The target is the ascorbate-specific PTS system EIIA component from Atopobiaceae.

Target sequence: MADSQKFAFQDMLKVENIQILDSVQDWREGVRVSLDPLVKGGYAEQRYADNVVKDIESVGPYVVLTDDIALIHARPEEGAIKTQMGLLLLRKPVQFEGSDSCVTLLFALSAEDPNSHVDAIKVLATFCMDESKVARLKESETPEEIYHLLIAESEATDRAGESVLSASE

Starting minibinder: QYFSERELRMIRAMYKALKYDGVDYEDARSFLDFIKKRIREEYEDEEEVKEYKEEVKELFEEVFDEEEQ

Structure prediction before any mutation:
């Protein structure tokens, strides 16, 4: 049982949802591969991956966060079932249409509601804004190394809509 | 003293992702408040803290006002 007052990578990410590949054929394959563990695990419907691809084709690469990182996600009503994250690390980058960025880290996210989406982004920010931590992540050789690095180098955050106001202020 | 270009791009992209997802303005402010709280926790200089908080607030407002044009 996760601590309901705090939220961290271990609450939404499992090692079996982490993948390392040399490359993908294009960004569409990157999207589908990154989400595959979440679909097979029952965290997202099959149509969720299709909807992410359609959304990017329609409005552009909203998923690209920076020059090496993307957050692969759609809105909850597009097929999210339960909040869960995955990660695909590519040795050779993939480029999204409409972006100059060459992405190697595809974090996949199914968020069951808007608060879960905000929570996931907060946790990502605690790790991904640190360029040295991201560089170490990209050098990992196994999904287990990735998992342990994320857990060790990230910080728990307060869940959206919850407060620790009863703590000493 | 200021966020790096990479950090600002990432914060902007995260704001844009929240806006695209249809997270309403007040719920999206919880992410802005989170960033401000982390600035307080990571920096000891009160003048730097104020400057950094204003920078991320201005970026948030830029993103959430941009589509109205």
């Amino acid at each position: 049982m996760a601590d309901s007052q705090k939220f961290a990578f271990q609450d939404m990410l499992k090692v079996e949802n982490i993948q390392i590949l040399d490359s993908v054929q294009d960004w569409r394959e990157g999207v589908r591969v990154s989400l595959d563990p979440l679909v097979k695990g029952g965290y997202a419907e099959q149509r969720y991956a299709d909807n992410v691809v359609k959304d990017i084709e329609s409005v552009g690469p909203y998923v690209v966060l920076t020059d090496d990182i993307a957050l692969i996600h759609a809105r909850p009503e597009e097929g999210a079932i339960k909040t869960q994250m995955g990660l695909l690390l590519l040795r050779k980058p993939v480029q999204f249409e409409g972006s100059d960025s060459c992405v190697t880290l595809l974090f996949a996210l199914s968020a069951e509601d808007p608060n879960s989406h905000v929570d996931a982004i907060k946790v990502l920010a605690t790790f991904c804004m640190d360029e040295s931590k991201v560089a170490r992540l990209k050098e990992s050789e196994t999904p287990e190394e990735i998992y342990h690095l994320l857990i060790a180098e990230s910080e728990a955050t307060d869940r959206a809509g919850e407060s620790v106001l009863s703590a000493s202020e | 003293q200021y966020f790096s270009e990479r950090e600002l791009r990432m914060i902007r992209a995260m704001y844009k992702a929240l806006k695209y997802d249809g997270v309403d303005y007040e719920d999206a402010r919880s992410f802005l408040d989170f960033i401000k709280k982390r600035i307080r926790e990571e920096y000891e200089d009160e003048e730097e803290v104020k400057e950094y908080k204003e920078e991320v607030k201005e970026l948030f407002e830029e993103v959430f006002d941009e589509e109205e044009q």

All the structures and outcomes here are computed predictions, not experimental measurements.

When introduced into this binder, R6V has essentially no effect on predicted binding. Arg6, in the binder's first helix, forms a salt bridge with the target's Asp68, hydrogen bonds to the backbone of Cys128 and Met129, and rests against Glu131. Valine can make none of those polar bonds and only grazes Thr66 and Glu131, so they seem less essential than they look. The starting design remains the template, meaning the best design so far, on which the next mutant is built.

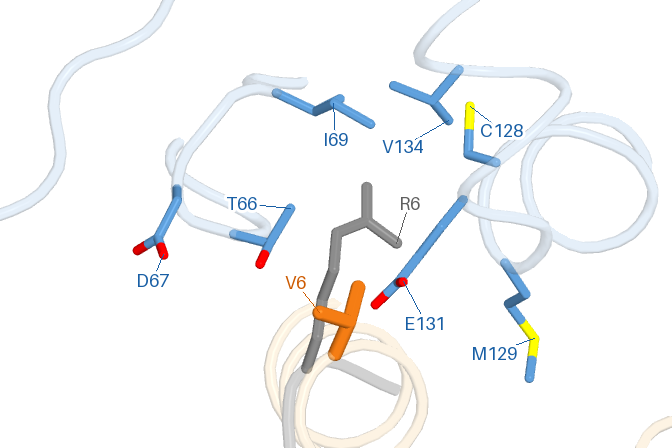
R6V near the target's Thr66, Cys128, Met129 and Glu131, with the old side chain in gray, the new one in orange and target residues in blue. Only one of the repeated predictions is pictured each time, with dashes for its possible hydrogen bonds; the description keeps to bonds found in a majority of the models.

Bottom line on L18T: much poorer predicted binding. Leu18, further along the first helix, lies against the target's His117, Val118 and Ile121. With threonine there, the binder has no reliably modelled position on the target. A shorter, partly polar side chain probably covers this largely hydrophobic patch poorly, and the template keeps its leucine.

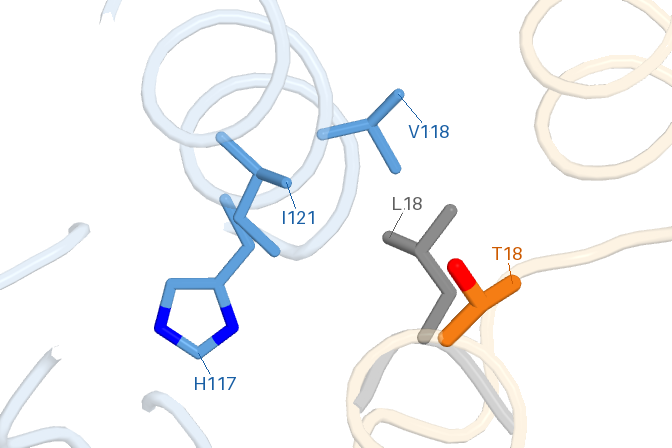
L18T with the target's His117, Val118 and Ile121.

Looking at R9K, the predicted binding verdict is favorable. Arg9, in the first helix, only brushes the target's loop at Leu65, Thr66 and Asp67. Lysine settles against Thr66 and forms a salt bridge with Asp67. The charge is unchanged, so the gain may come from a slimmer side chain fitting the loop more comfortably. This mutant becomes the template.

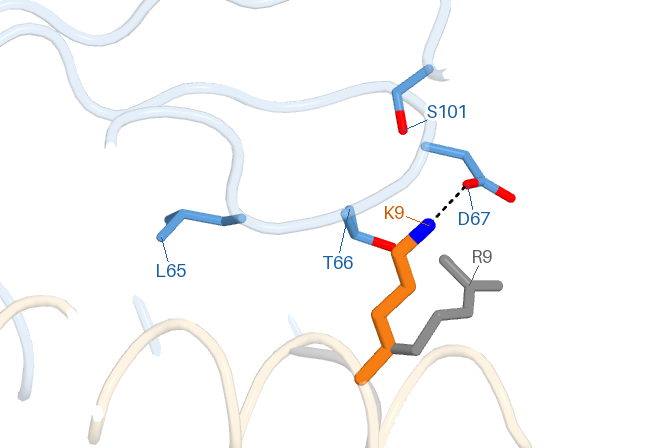
R9K beside the target's Leu65, Thr66 and Asp67.

D21E, applied to this binder, yields a looser predicted binder of the target. Asp21, at the end of the first helix, hydrogen bonds to the target's His73 and sits against His117. Glutamate keeps both interactions and also leans on His73, so no lost contact explains the drop. Its extra methylene may make the acid harder to seat between the histidines. Asp21 stays.

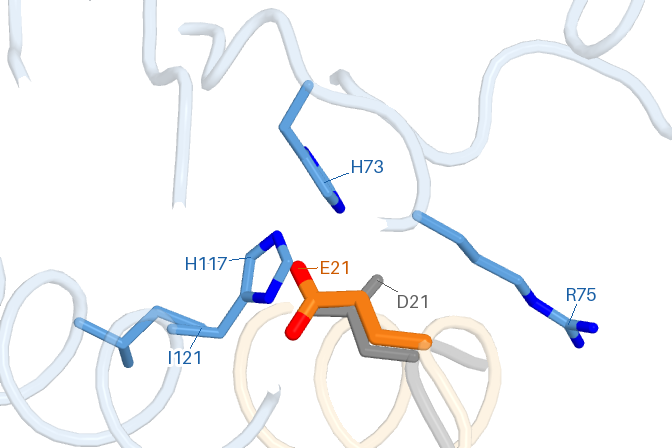
D21E with the target's His73, Arg75, His117 and Ile121.

Applied to this binder, L18F is predicted to be strongly detrimental to binding. Phenylalanine touches the target's Val118 and Ile121, as leucine does in the template. Nearby, though, the binder's Met14 loses contact with the target's Leu124, and the binder's Val23 with Pro114. The larger ring may hold the surfaces apart, which suggests that hydrophobicity alone is not enough here. The mutation is dropped.

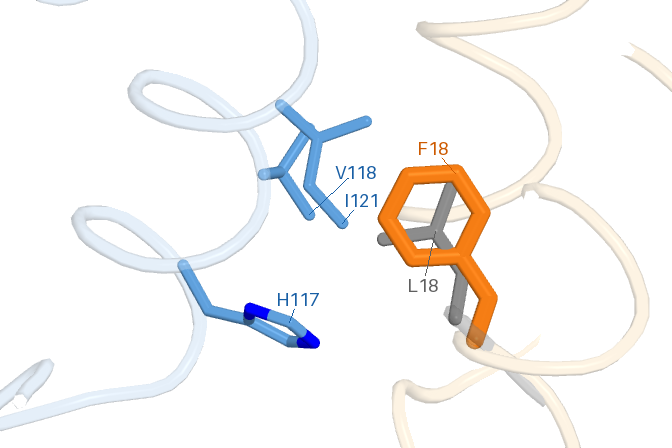
L18F against the target's His117, Val118 and Ile121.

When introduced into this binder, F31V impairs predicted binding. Phe31 reaches from the second helix to the target's Ile121, Lys122 and Ala125. Valine keeps the first two but misses Ala125, and the binder's Met14 again loses the target's Leu124. A new hydrogen bond from the binder's Ser30 to Lys122 does not make up the difference. The smaller side chain likely leaves the hydrophobic core of the interface underfilled, and Phe31 is retained.

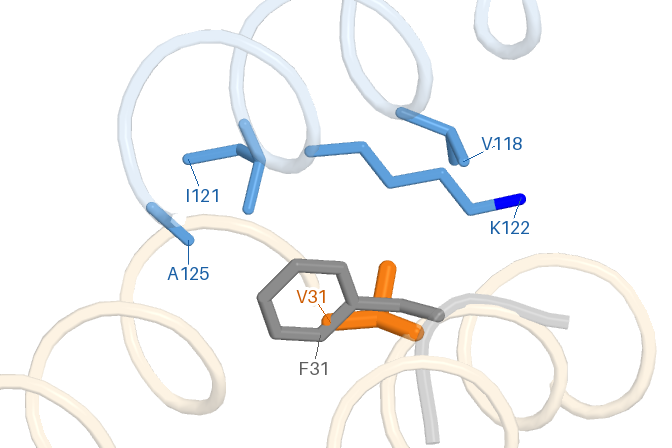
F31V with the target's Val118, Ile121, Lys122 and Ala125.

Bottom line on L18Q: predicted binding is far poorer. Leucine's contacts with the target's Val118 and Ile121 give way to a complex with no dependable predicted arrangement. Glutamine has enough length, but its amide would face side chains that offer no hydrogen bonds, a plausible reason for the loss. The template is unchanged.

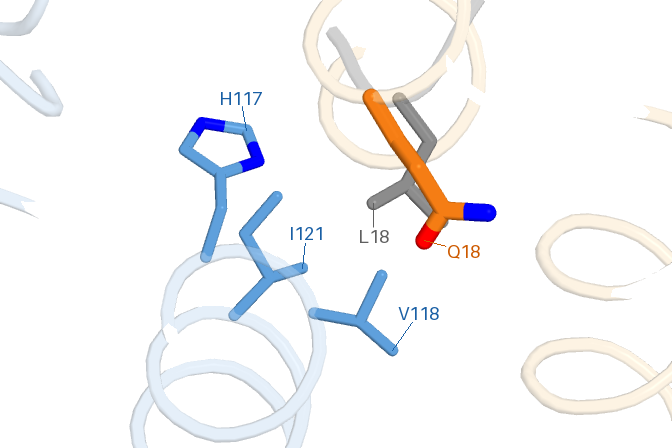
L18Q alongside the target's His117, Val118 and Ile121.

Looking at K37Y, the computed binding verdict is strongly unfavorable. In the current template, Lys37 of the second helix has no persistent contact with the target, and neither does the tyrosine replacing it, so the contacts do not explain this result. Lys37 does pair with the target's Asp158 in the starting model, and its charge may matter, but that is a guess. The lysine stays.

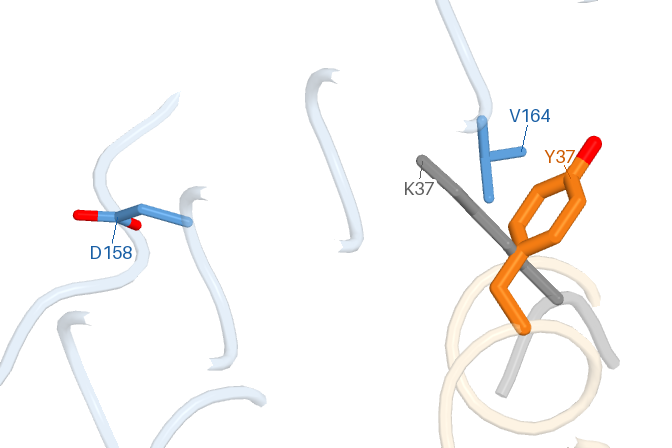
K37Y with the target's Asp158 and Val164.

M10V, applied to this binder, is expected to yield a looser binder. Met10, in the first helix, fits against the target's Thr66, Cys128 and Met129, and valine reaches the same residues. The losses are elsewhere: the binder's Arg6 gives up a salt bridge it has in this template with the target's Glu131, and the binder's Tyr20 no longer packs against Arg75. Perhaps the short, branched valine seats the helix differently than flexible methionine does. It is not carried forward.

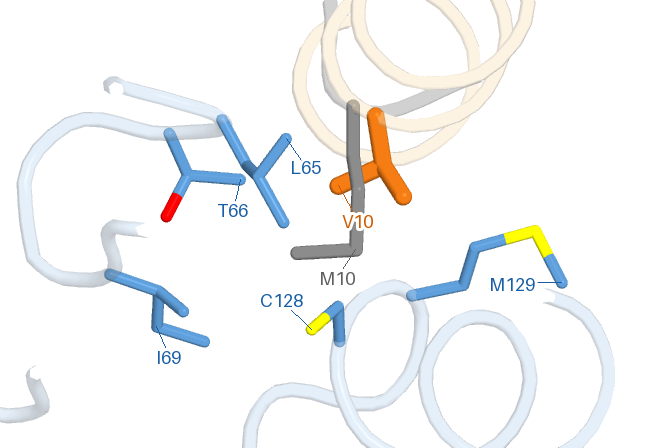
M10V among the target's Leu65, Thr66, Ile69, Cys128 and Met129.

Applied to this binder, R6A is predicted to be detrimental to binding. Arg6 here forms salt bridges with the target's Asp68 and Glu131 and hydrogen bonds to the Cys128 backbone. Alanine leaves only a faint touch on Glu131, and the binder's Tyr20 loses its packing against the target's Arg75. Since valine is tolerated without any polar bonds, some bulk may matter more than charge, although the two mutants come from different templates. Arg6 is kept.

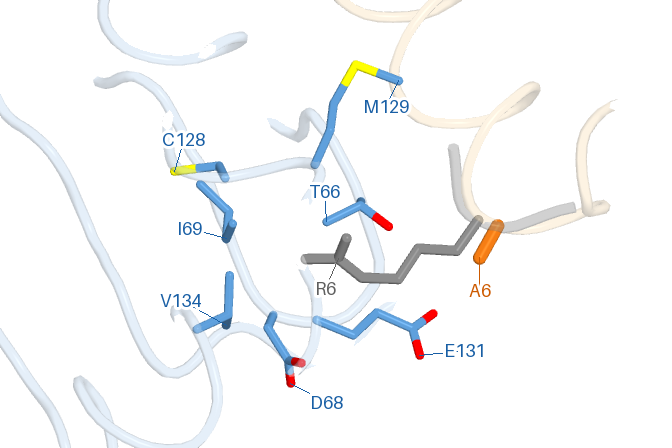
R6A with nearby target residues, including Asp68, Cys128, Met129 and Glu131.

When introduced into this binder, F34L severely impairs predicted binding. Phe34, on the second helix, lies against the target's Lys122 and Thr126, and so does leucine. The mutant even gains contacts, from the binder's Arg6 to the target's Thr66 and from the binder's Ser30 to Lys122. None of that accounts for the drop, though a flat ring may suit this surface better than a branched aliphatic group. The template keeps Phe34.

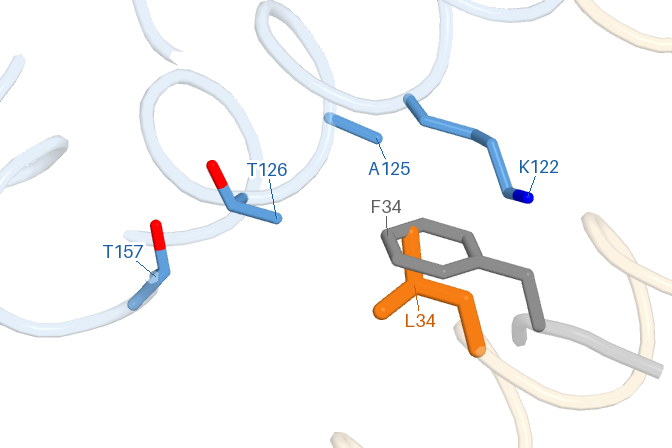
F34L with the target's Lys122, Ala125, Thr126 and Thr157.

Bottom line on E7N: improved predicted binding. Glu7, early in the first helix, simply rests on the target's Met129. Asparagine keeps that contact and adds a hydrogen bond to the Met129 backbone. Its amide can donate to a backbone carbonyl, which a carboxylate cannot, and that may be the advantage. Elsewhere, the binder's Ser30 gains a hydrogen bond to the target's Lys122, while the binder's Lys9 loses its salt bridge to Asp67. This mutant, carrying R9K and E7N, is the new template.

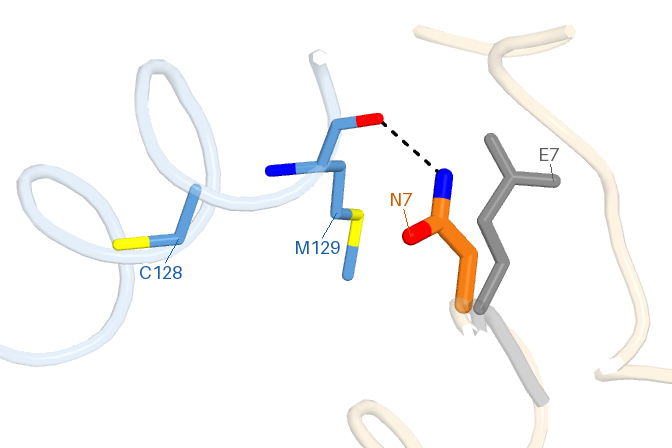
E7N next to the target's Cys128 and Met129.

Looking at A13N, the predicted binding verdict is neutral. Ala13, midway along the first helix, touches the target's Leu65. Asparagine holds that contact and hydrogen bonds to the Leu65 backbone, and the binder's Lys9 regains the target's Asp67. The added bonds may only just repay the cost of fitting a larger, polar group here. Ala13 stays in the template.

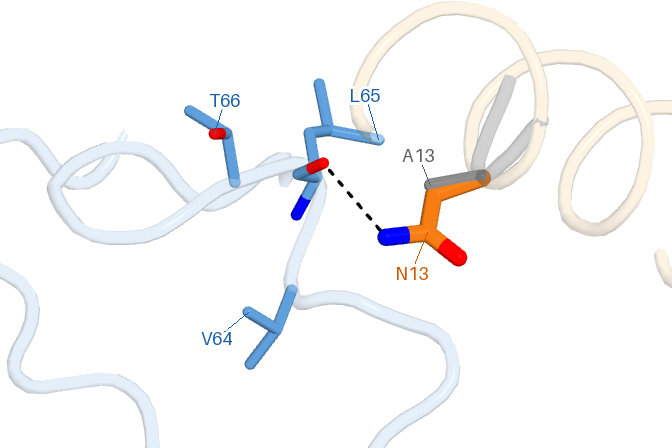
A13N beside the target's Val64, Leu65 and Thr66.

R38Y, applied to this binder, yields a design predicted to bind about as well as the template. Arg38, on the second helix, has no lasting target contact at this stage, whereas tyrosine reaches the target's Met129. Several residues of the binder's first helix already meet that methionine, so further coverage may add little. The mutation is not adopted.

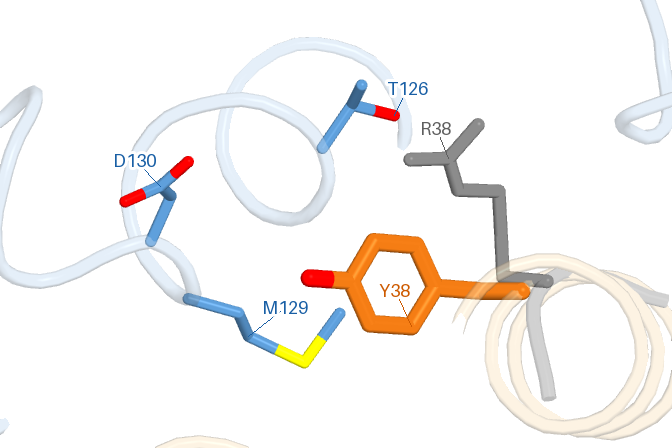
R38Y with the target's Thr126, Met129 and Asp130.

Applied to this binder, F34H is predicted to be neutral for binding. Phe34 now touches only the target's Lys122. Histidine preserves that contact and hydrogen bonds to both the Lys122 backbone and Thr126. The binder's Lys9 also recovers its salt bridge with the target's Asp67, and the binder's Arg38 meets Thr126. Taken with the leucine result, this suggests that a flat aromatic ring matters more than hydrophobicity here, though the new bonds bring no net gain. Phe34 remains.

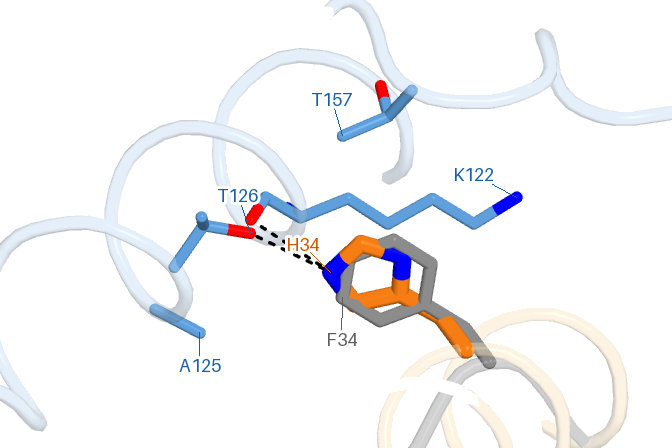
F34H near the target's Lys122, Ala125, Thr126 and Thr157.

When introduced into this binder, I35A impairs predicted binding. Ile35, in the second helix, makes only glancing contact with the target's Met129, and alanine makes no consistent contact at all. The salt bridge from the binder's Lys9 to the target's Asp67 returns, yet the mutant still falls behind. So small a contact loss hardly explains that, and isoleucine may instead support the binder's own helix packing. It stays.

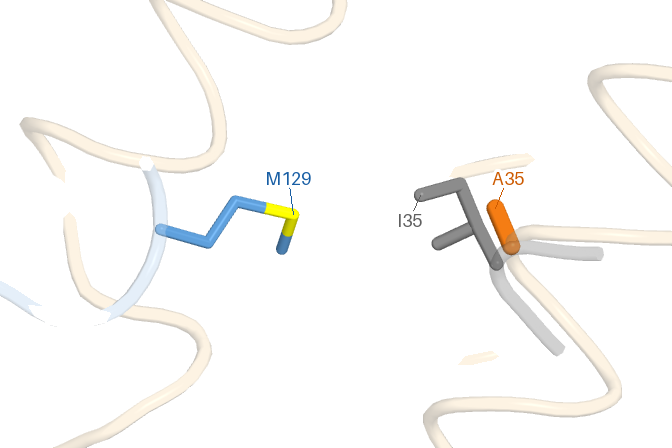
I35A with the target's Met129.

Bottom line on A13I: poorer predicted binding. Alanine and isoleucine both sit against the target's Leu65, so the added bulk finds no new partner. A beta-branched side chain may crowd this loop, without the compensating backbone hydrogen bond that asparagine makes. The template keeps alanine.

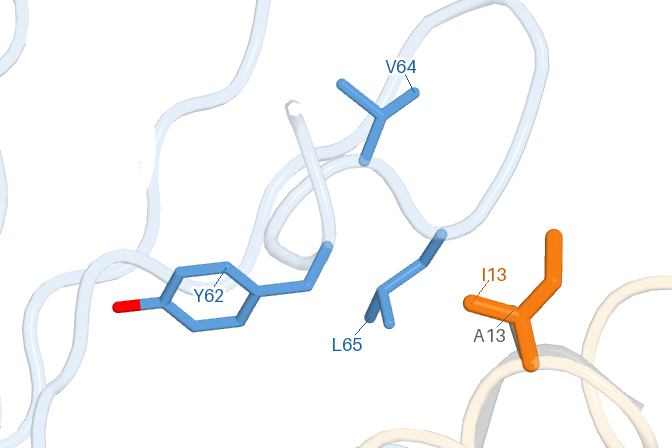
A13I beside the target's Tyr62, Val64 and Leu65.

Looking at L18A, the predicted binding verdict is strongly unfavorable. Leu18 covers the target's His117, Val118 and Ile121, whereas alanine only skims His117, probably leaving a gap over the hydrophobic pair. The binder's Lys9 regains the target's Asp67, but that is no rescue. Smaller, larger and more polar replacements all do much worse here, which points to a need for leucine's particular size and nonpolar shape. The mutation is discarded.

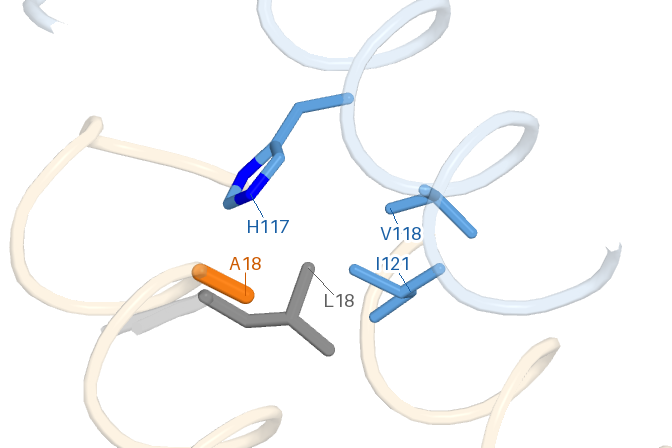
L18A facing the target's His117, Val118 and Ile121.

The best design overall is the starting binder plus R9K and E7N. It is predicted to bind far better than the start, and its interface is modelled with confidence.

Final sequence: QYFSERNLKMIRAMYKALKYDGVDYEDARSFLDFIKKRIREEYEDEEEVKEYKEEVKELFEEVFDEEEQ

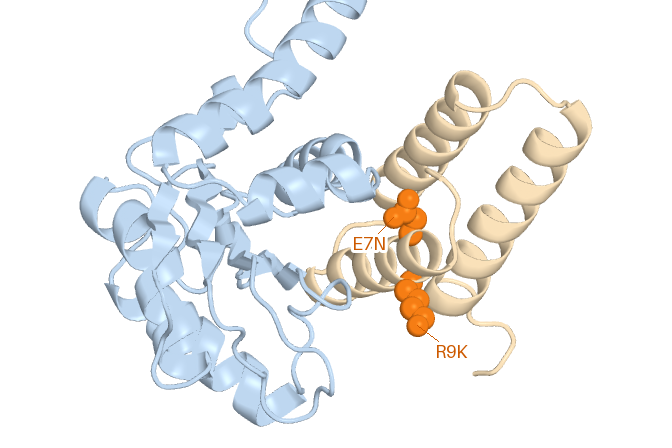
The final complex, with the target in pale blue, the binder in pale orange and the side chains changed by R9K and E7N as orange spheres.

For this target, the predictions favor a closely fitted hydrophobic core along the helix running from His117 to Met129. The binder's Leu18 is the most consistently sensitive position, covering the target's His117, Val118 and Ile121. Beside it, the binder needs the reach of Phe31 toward Ile121, Lys122 and Ala125, a flat ring such as phenylalanine or histidine at position 34 against Lys122, and a flexible methionine at position 10 against Leu65, Thr66 and Cys128. The binder's Met14, Tyr20 and Val23 also line the interface, but their preferences are untested.

Around that core, the models favor a short acid at binder position 21 for the target's His73 and His117, asparagine at 7 for the Met129 backbone, and lysine over arginine at 9. The salt bridge from Lys9 comes and goes and is absent from the final model, so it may not be the reason for that preference. Position 6 accepts arginine or valine, position 13 alanine or asparagine, and position 38 arginine or tyrosine.

The changes to avoid, going by these predictions, are replacing Leu18, shrinking Met10, Phe31 or Ile35, cutting Arg6 back to alanine, lengthening Asp21, and placing isoleucine at 13, leucine at 34 or tyrosine at 37. An added hydrogen bond or salt bridge does not by itself improve predicted binding, so preserve the fit of the core first.